User: The target is a YwqK family antitoxin from a Salinimicrobium toxin-antitoxin system.

Target sequence: MKRLKILLLSSLMLSGSAIMAQENDIEKVFKQKGDLIEATFYHENGQVAQKGFYKDKELHGEWVAYDQNGNKKAIGKYSEGLKTGKWFFWNEEELSEVDFENNRIASVHKWKGDEGVVSK

Starting minibinder: SFSEEEIAYIVYLKQDSNIKVDLKQIKVLLKSGKVSKEEKKVLRSMRKTLKEMQRIIRKIFKAN

Computed backbone of the complex, before any changes:
């Protein structure tokens, strides 16, 4: 009997290309979605570490990062390879909002996440 | 496949570079005296998360 994580494949490798590699080779999966490439990166425990899109070899659209327990650590958008708009970073129970303008940090502030609503 | 591996490496390079830019900006802001005490807390929290993200992607691509 292998202690190996056959059940880990059922962590829903929703990409059809990843089914045969669910044991140790599933560190990254790329899937064509129209003119975008959806990239998924995995922690060693099979949980999603990061997921997002590429367009023309540049970071594009929404990107999300997770810790090994599936908790969000970062979410935001890229436009043509540059961070833009509002980005949210979780550090334990604290939520930080950072406004970017073409990769430049324009402003930062901390949500009072203990009391308040998660960002909108 | 060779093209899938090439795409993955490009993704890694772009993400790593973007994080380096962020870390440089945070360093400058923290040293500038131009940010409030509360803003410094946010920047330090962001830095911790970015370094963790960078460690993860570097592990994925350097273990290969």
């Amino acid at each position: 009997m292998k202690r190996l994580k056959i059940l880990l494949l059922s962590s829903l490798m929703l990409s059809g290309s990843a089914i045969m590699a669910q044991e140790n080779d599933i560190e990254k999966v790329f899937k064509q979605k129209g003119d975008l490439i959806e990239a998924t990166f995995y922690h060693e425990n099979g949980q999603v570490a990061q997921k997002g899109f590429y367009k023309d070899k540049e970071l594009h659209g929404e990107w999300v990062a997770y810790d090994q327990n599936g908790n969000k650590k970062a979410i935001g958008k890229y436009s043509e390879g540059l961070k833009t708009g509002k980005w949210f970073f979780w550090n334990e129970e604290e939520l930080s909002e950072v406004d970017f303008e073409n990769n430049r940090i324009a402003s930062v502030h901390k949500w009072k996440g203990d009391e308040g609503v998660v960002s909108k | 496949s060779f093209s899938e591996e090439e795409i993955a490496y490009i993704v890694y390079l772009k993400q790593d570079s973007n994080i380096k830019v962020d870390l440089k900006q945070i360093k400058v802001l923290l040293k500038s005296g131009k940010v409030s005490k509360e803003e410094k807390k946010v920047l330090r929290s962001m830095r911790k998360t970015l370094k963790e993200m960078q460690r993860i992607i570097r592990k994925i691509f350097k273990a290969n």

Every structure and binding outcome here comes from computation, not measurement.

Are leucine in place of the binder's Gln15 and threonine in place of Val42 expected to enhance or reduce affinity?

Expert: They are expected to enhance it, making this the current lead. Position 15, in the first helix, gives up a hydrogen bond to the target's Gln50 and adds Phe41 to its neighbours Leu59 and Trp63. That greasy patch plausibly suits leucine. Thr42, in the second helix, touches less than valine did, though neither mutation is tested alone.

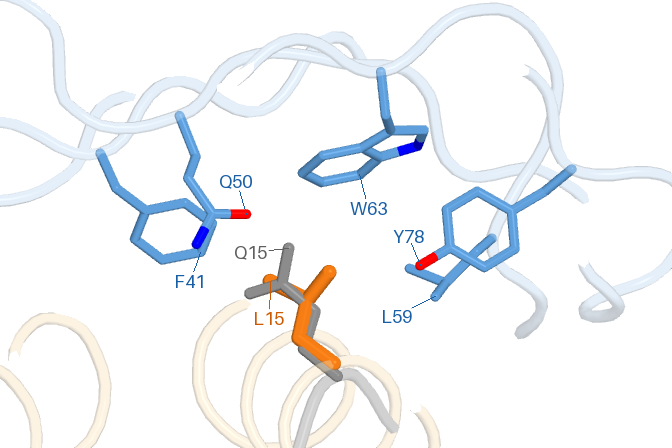
Leucine in place of Gln15 near the target's Phe41, Gln50, Leu59 and Trp63, with the old side chain gray, the new orange and target residues blue. Only one of the repeated predictions is pictured each time, with dashes for its possible hydrogen bonds; the discussion ignores those that don't recur across predictions.

User: With glutamate in place of Met46 and tyrosine in place of Ile56, is binding tightened or loosened?

Expert: Greatly loosened, in the prediction. Met46 lies against the target's Phe89, Val98 and Phe100, while glutamate keeps only Phe89. A charge in this hydrophobic patch probably costs more than Tyr56 gains by hydrogen bonding to the target's backbone.

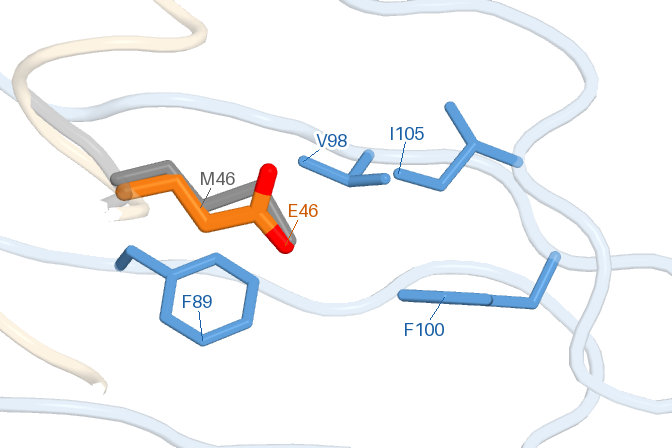
Glutamate in place of Met46 beside the target's Phe89, Val98 and Phe100.

User: Assume isoleucine in place of Val11 and glutamine in place of Lys14. Is binding predicted to drop?

Expert: No, it's predicted to rise, and this becomes the current lead. Ile11 stays against the target's Phe41, Tyr54 and Trp63, though it loses Phe30. Position 14 trades a salt bridge with the target's Glu58 for hydrogen bonds to the backbone of Lys57 and Leu59. Either those bonds or a snugger hydrophobic fit could be responsible.

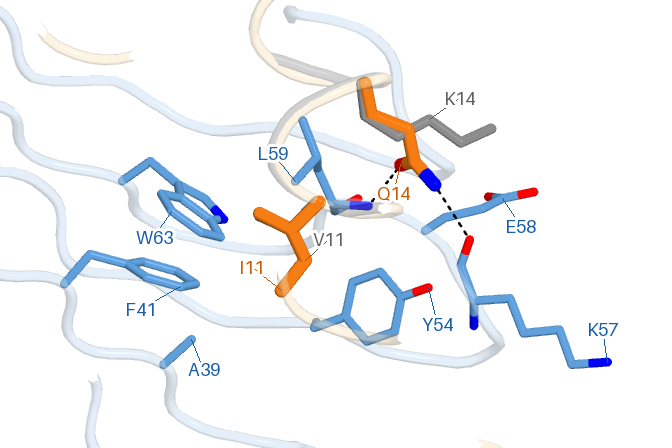
Isoleucine in place of Val11 and glutamine in place of Lys14 near the target's Phe41, Tyr54, Lys57, Leu59 and Trp63.

User: Would valine in place of Leu43 and histidine in place of Phe61 change binding?

Expert: No, essentially no change is predicted, so the current lead stays. Valine still reaches the target's Val108. Histidine keeps a ring against the target's Phe41 and exchanges contact with Ile26 for a hydrogen bond to Gln50, perhaps an even trade.

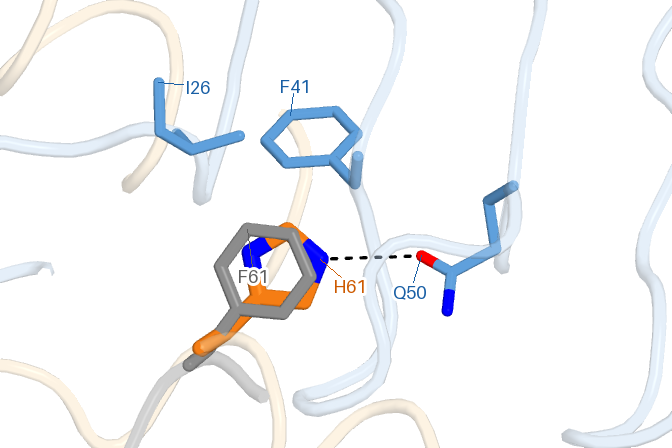
Histidine in place of Phe61 with the target's Ile26, Phe41 and Gln50.

User: Is a variant with serine in place of Glu5 and aspartate in place of Leu13 better, worse or the same?

Expert: About the same, by prediction, and it isn't kept. Glu5's salt bridge to the target's Lys28 disappears, suggesting it is dispensable. Leu13 only grazes the target, so aspartate has little to lose.

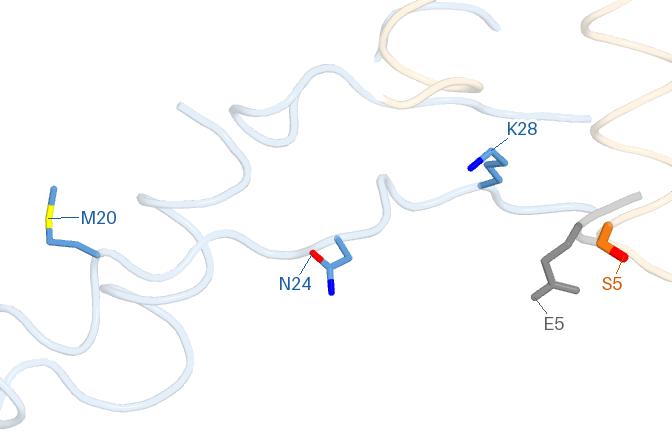
Serine in place of Glu5 near the target's Asn24 and Lys28.

User: Should aspartate in place of Ala8 and alanine in place of Glu52 enhance or reduce affinity?

Expert: They are expected to reduce it. Asp8 pairs with the target's Lys28 but loses Phe41, while Ala52 forfeits a salt bridge to the target's Lys73. A charge may fit poorly where the small alanine sat, though the two effects can't be separated.

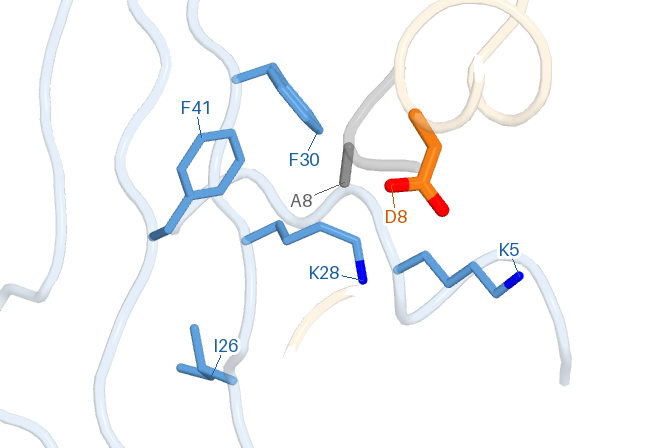
Aspartate in place of Ala8 near the target's Lys28, Phe30 and Phe41.

User: Take tryptophan in place of both Phe2 and Tyr9, glutamine in place of Glu6 and phenylalanine in place of Ile7. Tighter or looser?

Expert: Seemingly neither in the model, so the current lead stands. Phe7 keeps the target's Phe30 and Tyr54 and adds Ile37. The other new side chains find no lasting partner, so the tryptophans' bulk appears wasted.

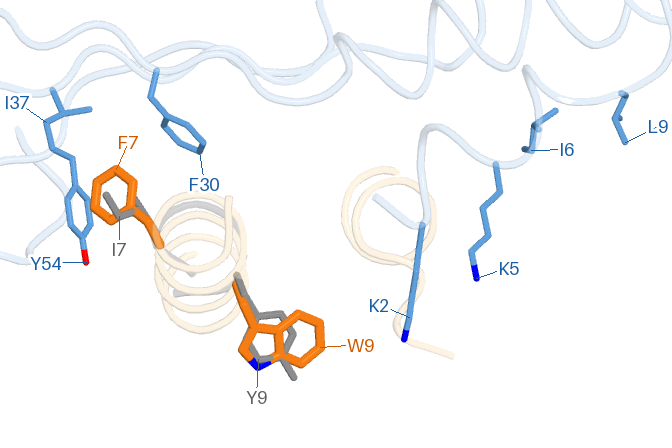
Phenylalanine in place of Ile7 and tryptophan in place of Tyr9, with the target's Phe30, Ile37 and Tyr54.

User: Suppose we have leucine in place of Glu6 and proline in place of Lys62. Does predicted binding fall?

Expert: No, it stays level, and neither is carried forward. Glu6's contact with the target's Met13 goes, as does the salt bridge from Lys62, in the binder's tail, to the target's Asp25. Both seem peripheral.

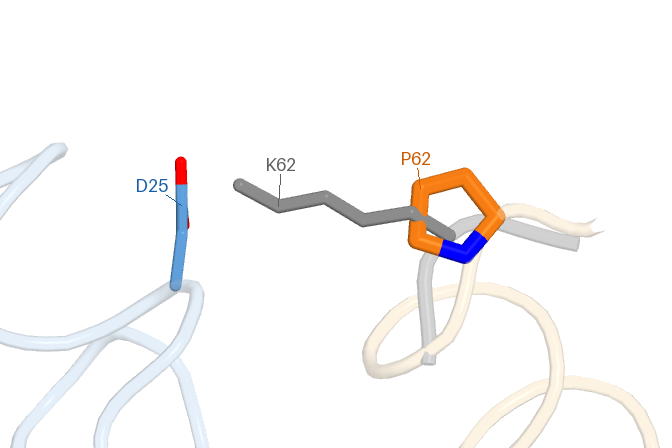
Proline in place of Lys62 near the target's Asp25.

User: Would methionine in place of Leu15 and alanine in place of Leu50 make it bind any differently?

Expert: Yes, far more weakly in the prediction, and the binder shifts position. Met15 retains the target's Leu59 and Trp63 and adds Phe41 and Gln50, but Ala50 no longer reaches Phe89. That gap is a likely cause, although methionine may contribute.

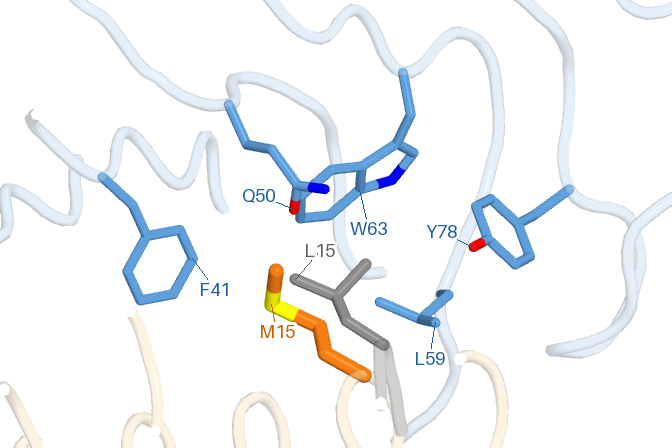
Methionine in place of Leu15 among the target's Phe41, Gln50, Leu59 and Trp63.

User: How does aspartate in place of Ile7, with methionine in place of Ala8, compare with the current lead?

Expert: It is predicted to be worse, with the binder again displaced. Asp7 gains a hydrogen bond to the target's Tyr54 and a salt bridge to Lys57, but leaves Phe30. Met8 meets Phe30 instead of Lys28 and Phe41. Lost hydrophobic cover at position 7 or crowding at 8 could explain it.

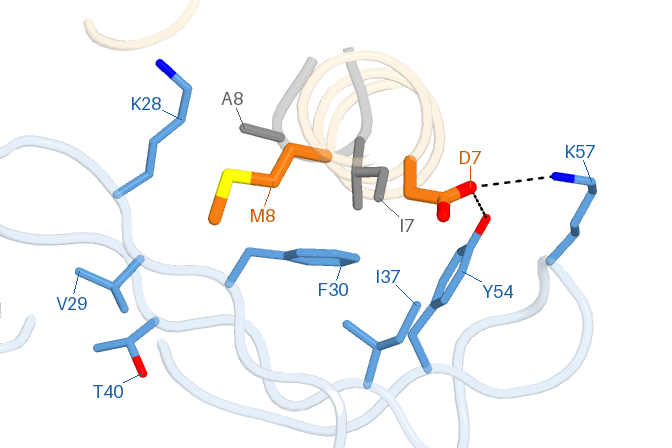
Aspartate in place of Ile7 and methionine in place of Ala8 near the target's Lys28, Phe30, Tyr54 and Lys57.

User: Are aspartate in place of Glu4 and phenylalanine in place of Leu29 likely to enhance or reduce affinity?

Expert: Neither is the expectation, so the current lead remains. Each preserves its chemical character and its partner, the target's Phe30 for position 4 and Ile105 for position 29.

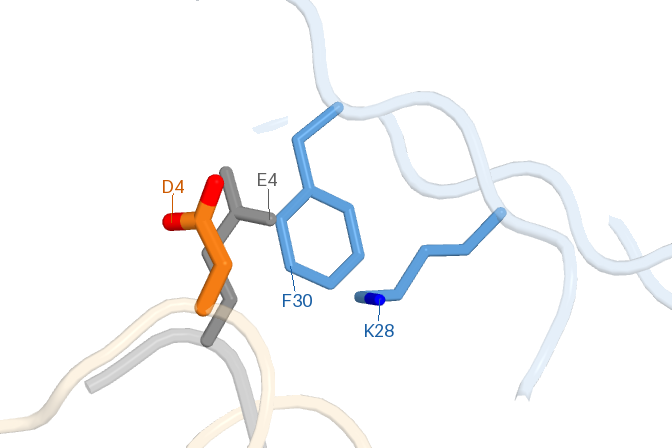
Aspartate in place of Glu4 beside the target's Lys28 and Phe30.

User: With isoleucine in place of Glu5 and arginine in place of Lys41, does binding tighten or loosen?

Expert: Neither, going by the prediction, and the pair is set aside. Ile5 touches the target's Ala21, and losing the Lys28 salt bridge again seems harmless. Arg41, like lysine, holds a positive charge near the target's Lys110.

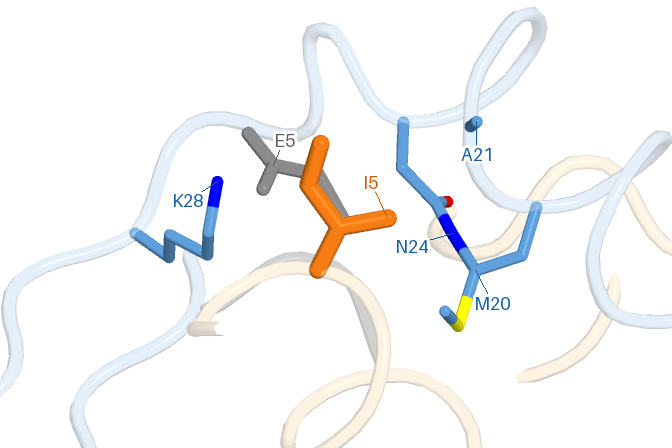
Isoleucine in place of Glu5 near the target's Ala21, Asn24 and Lys28.

User: Assume tyrosine in place of Glu5, alanine in place of Leu15, leucine in place of Lys48 and arginine in place of Lys59. Is a drop predicted?

Expert: Yes, binding is predicted to drop. Ala15 loses the target's Trp63 and only brushes Leu59, making it the main suspect. Tyr5 has no lasting partner, Leu48 keeps the target's Asn91, and Arg59's salt bridge to Glu44 apparently can't compensate.

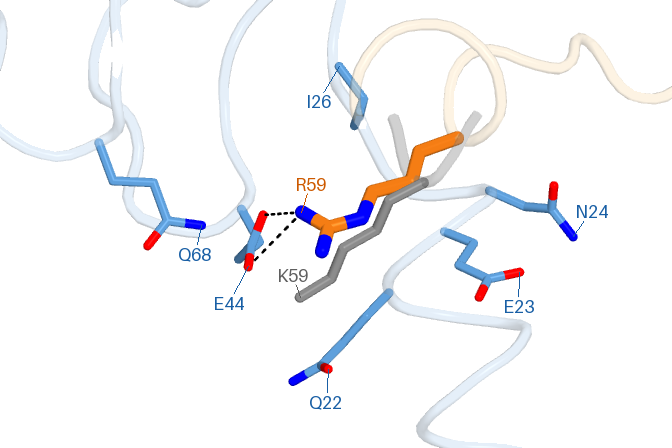
Arginine in place of Lys59 near the target's Glu44 and Gln68.

User: Would leucine in place of Phe2, arginine in place of Lys41, valine in place of Thr49 and glutamate in place of Met53 alter binding?

Expert: Yes, it is predicted to strengthen, giving a new current lead. Leu2 settles against the target's Lys57, and Arg41 now stays clear of Lys110. Val49 loses a hydrogen bond to the backbone of the target's Trp90 but stays on Phe89, which may suit a nonpolar group. Glu53 moves from the target's Lys73 and Ala74 to Ala65 and hydrogen bonds to Gln50. No single mutation can be credited.

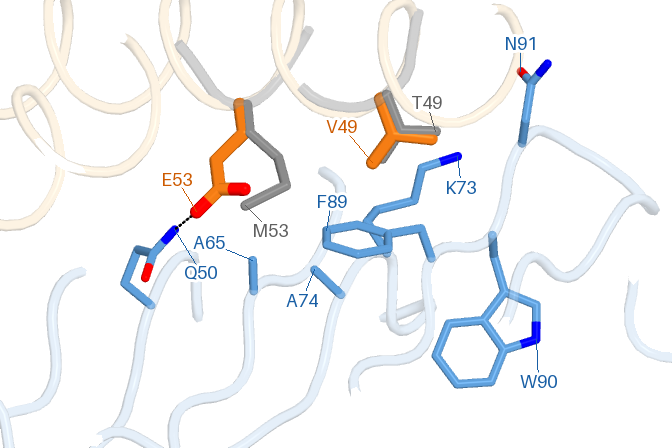
Valine in place of Thr49 and glutamate in place of Met53 near the target's Gln50, Ala65, Lys73 and Phe89.

User: Is serine in place of Glu39, with threonine in place of Ser45, better, worse or the same?

Expert: Far worse, as modelled. Ser45 hydrogen bonds to the target's Asn91 and Glu94, whereas threonine makes neither bond and rests against Phe89, Asn91 and Ser96. Its extra methyl may spoil the geometry. Ser39 also nearly loses the target's Val108.

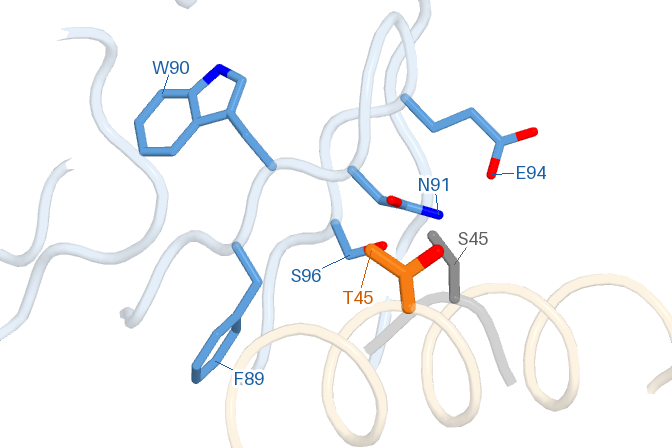
Threonine in place of Ser45 near the target's Phe89, Asn91, Glu94 and Ser96.

User: Are alanine in place of Ile11 and isoleucine in place of Phe61 expected to enhance or reduce affinity?

Expert: They are expected to reduce it sharply. Ala11 keeps the target's Tyr54 but loses Phe41, Leu59 and Trp63, and Ile61 loses Phe41 too. Together they probably leave this hydrophobic patch underfilled.

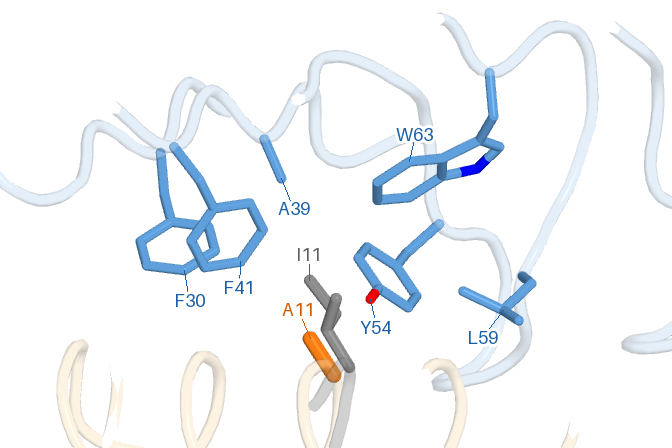
Alanine in place of Ile11 among the target's Phe41, Tyr54, Leu59 and Trp63.

User: Which design comes out best?

Expert: The one combining Leu15 and Thr42, then Ile11 and Gln14, then Leu2, Arg41, Val49 and Glu53. It is predicted to bind far better than the start, with a confidently modelled interface.

Final sequence: SLSEEEIAYIIYLQLDSNIKVDLKQIKVLLKSGKVSKEEKRTLRSMRKVLKEEQRIIRKIFKAN

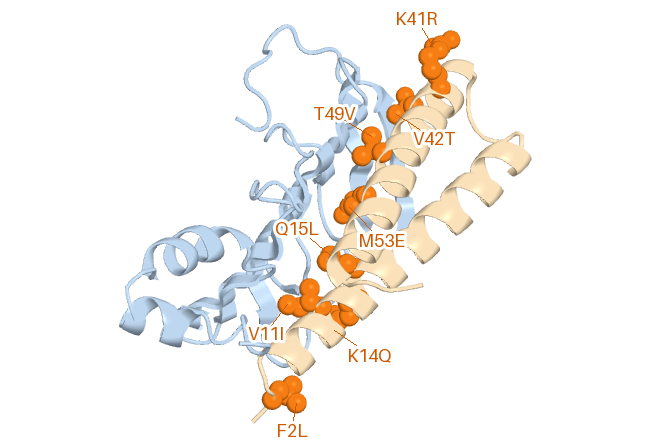
The final complex, with the target pale blue, the binder pale orange and side chains that differ from the start as orange spheres.

User: What does this target want from a binder?

Expert: The predictions favor filling two hydrophobic patches on its strands. The one around the target's Phe41, Tyr54, Leu59 and Trp63 suits the binder's Ile11 and Leu15, flanked by a hydrophobe at 7, alanine at 8 and a ring at 61. The one around the target's Phe89, Val98 and Phe100 suits Met46, Val49 and Leu50.

Nearby, they favor hydrogen bonds from the binder's Gln14 to the target's backbone, Ser45 to Asn91 and Glu94, and Glu53 to Gln50. Since every step combines mutations, these individual roles are inferred.

They disfavor charges at binder positions 7, 8 and 46, alanine at 11, 15 or 50, and extra bulk at 8 or 45. Salt bridges from positions 5 and 62 appear optional.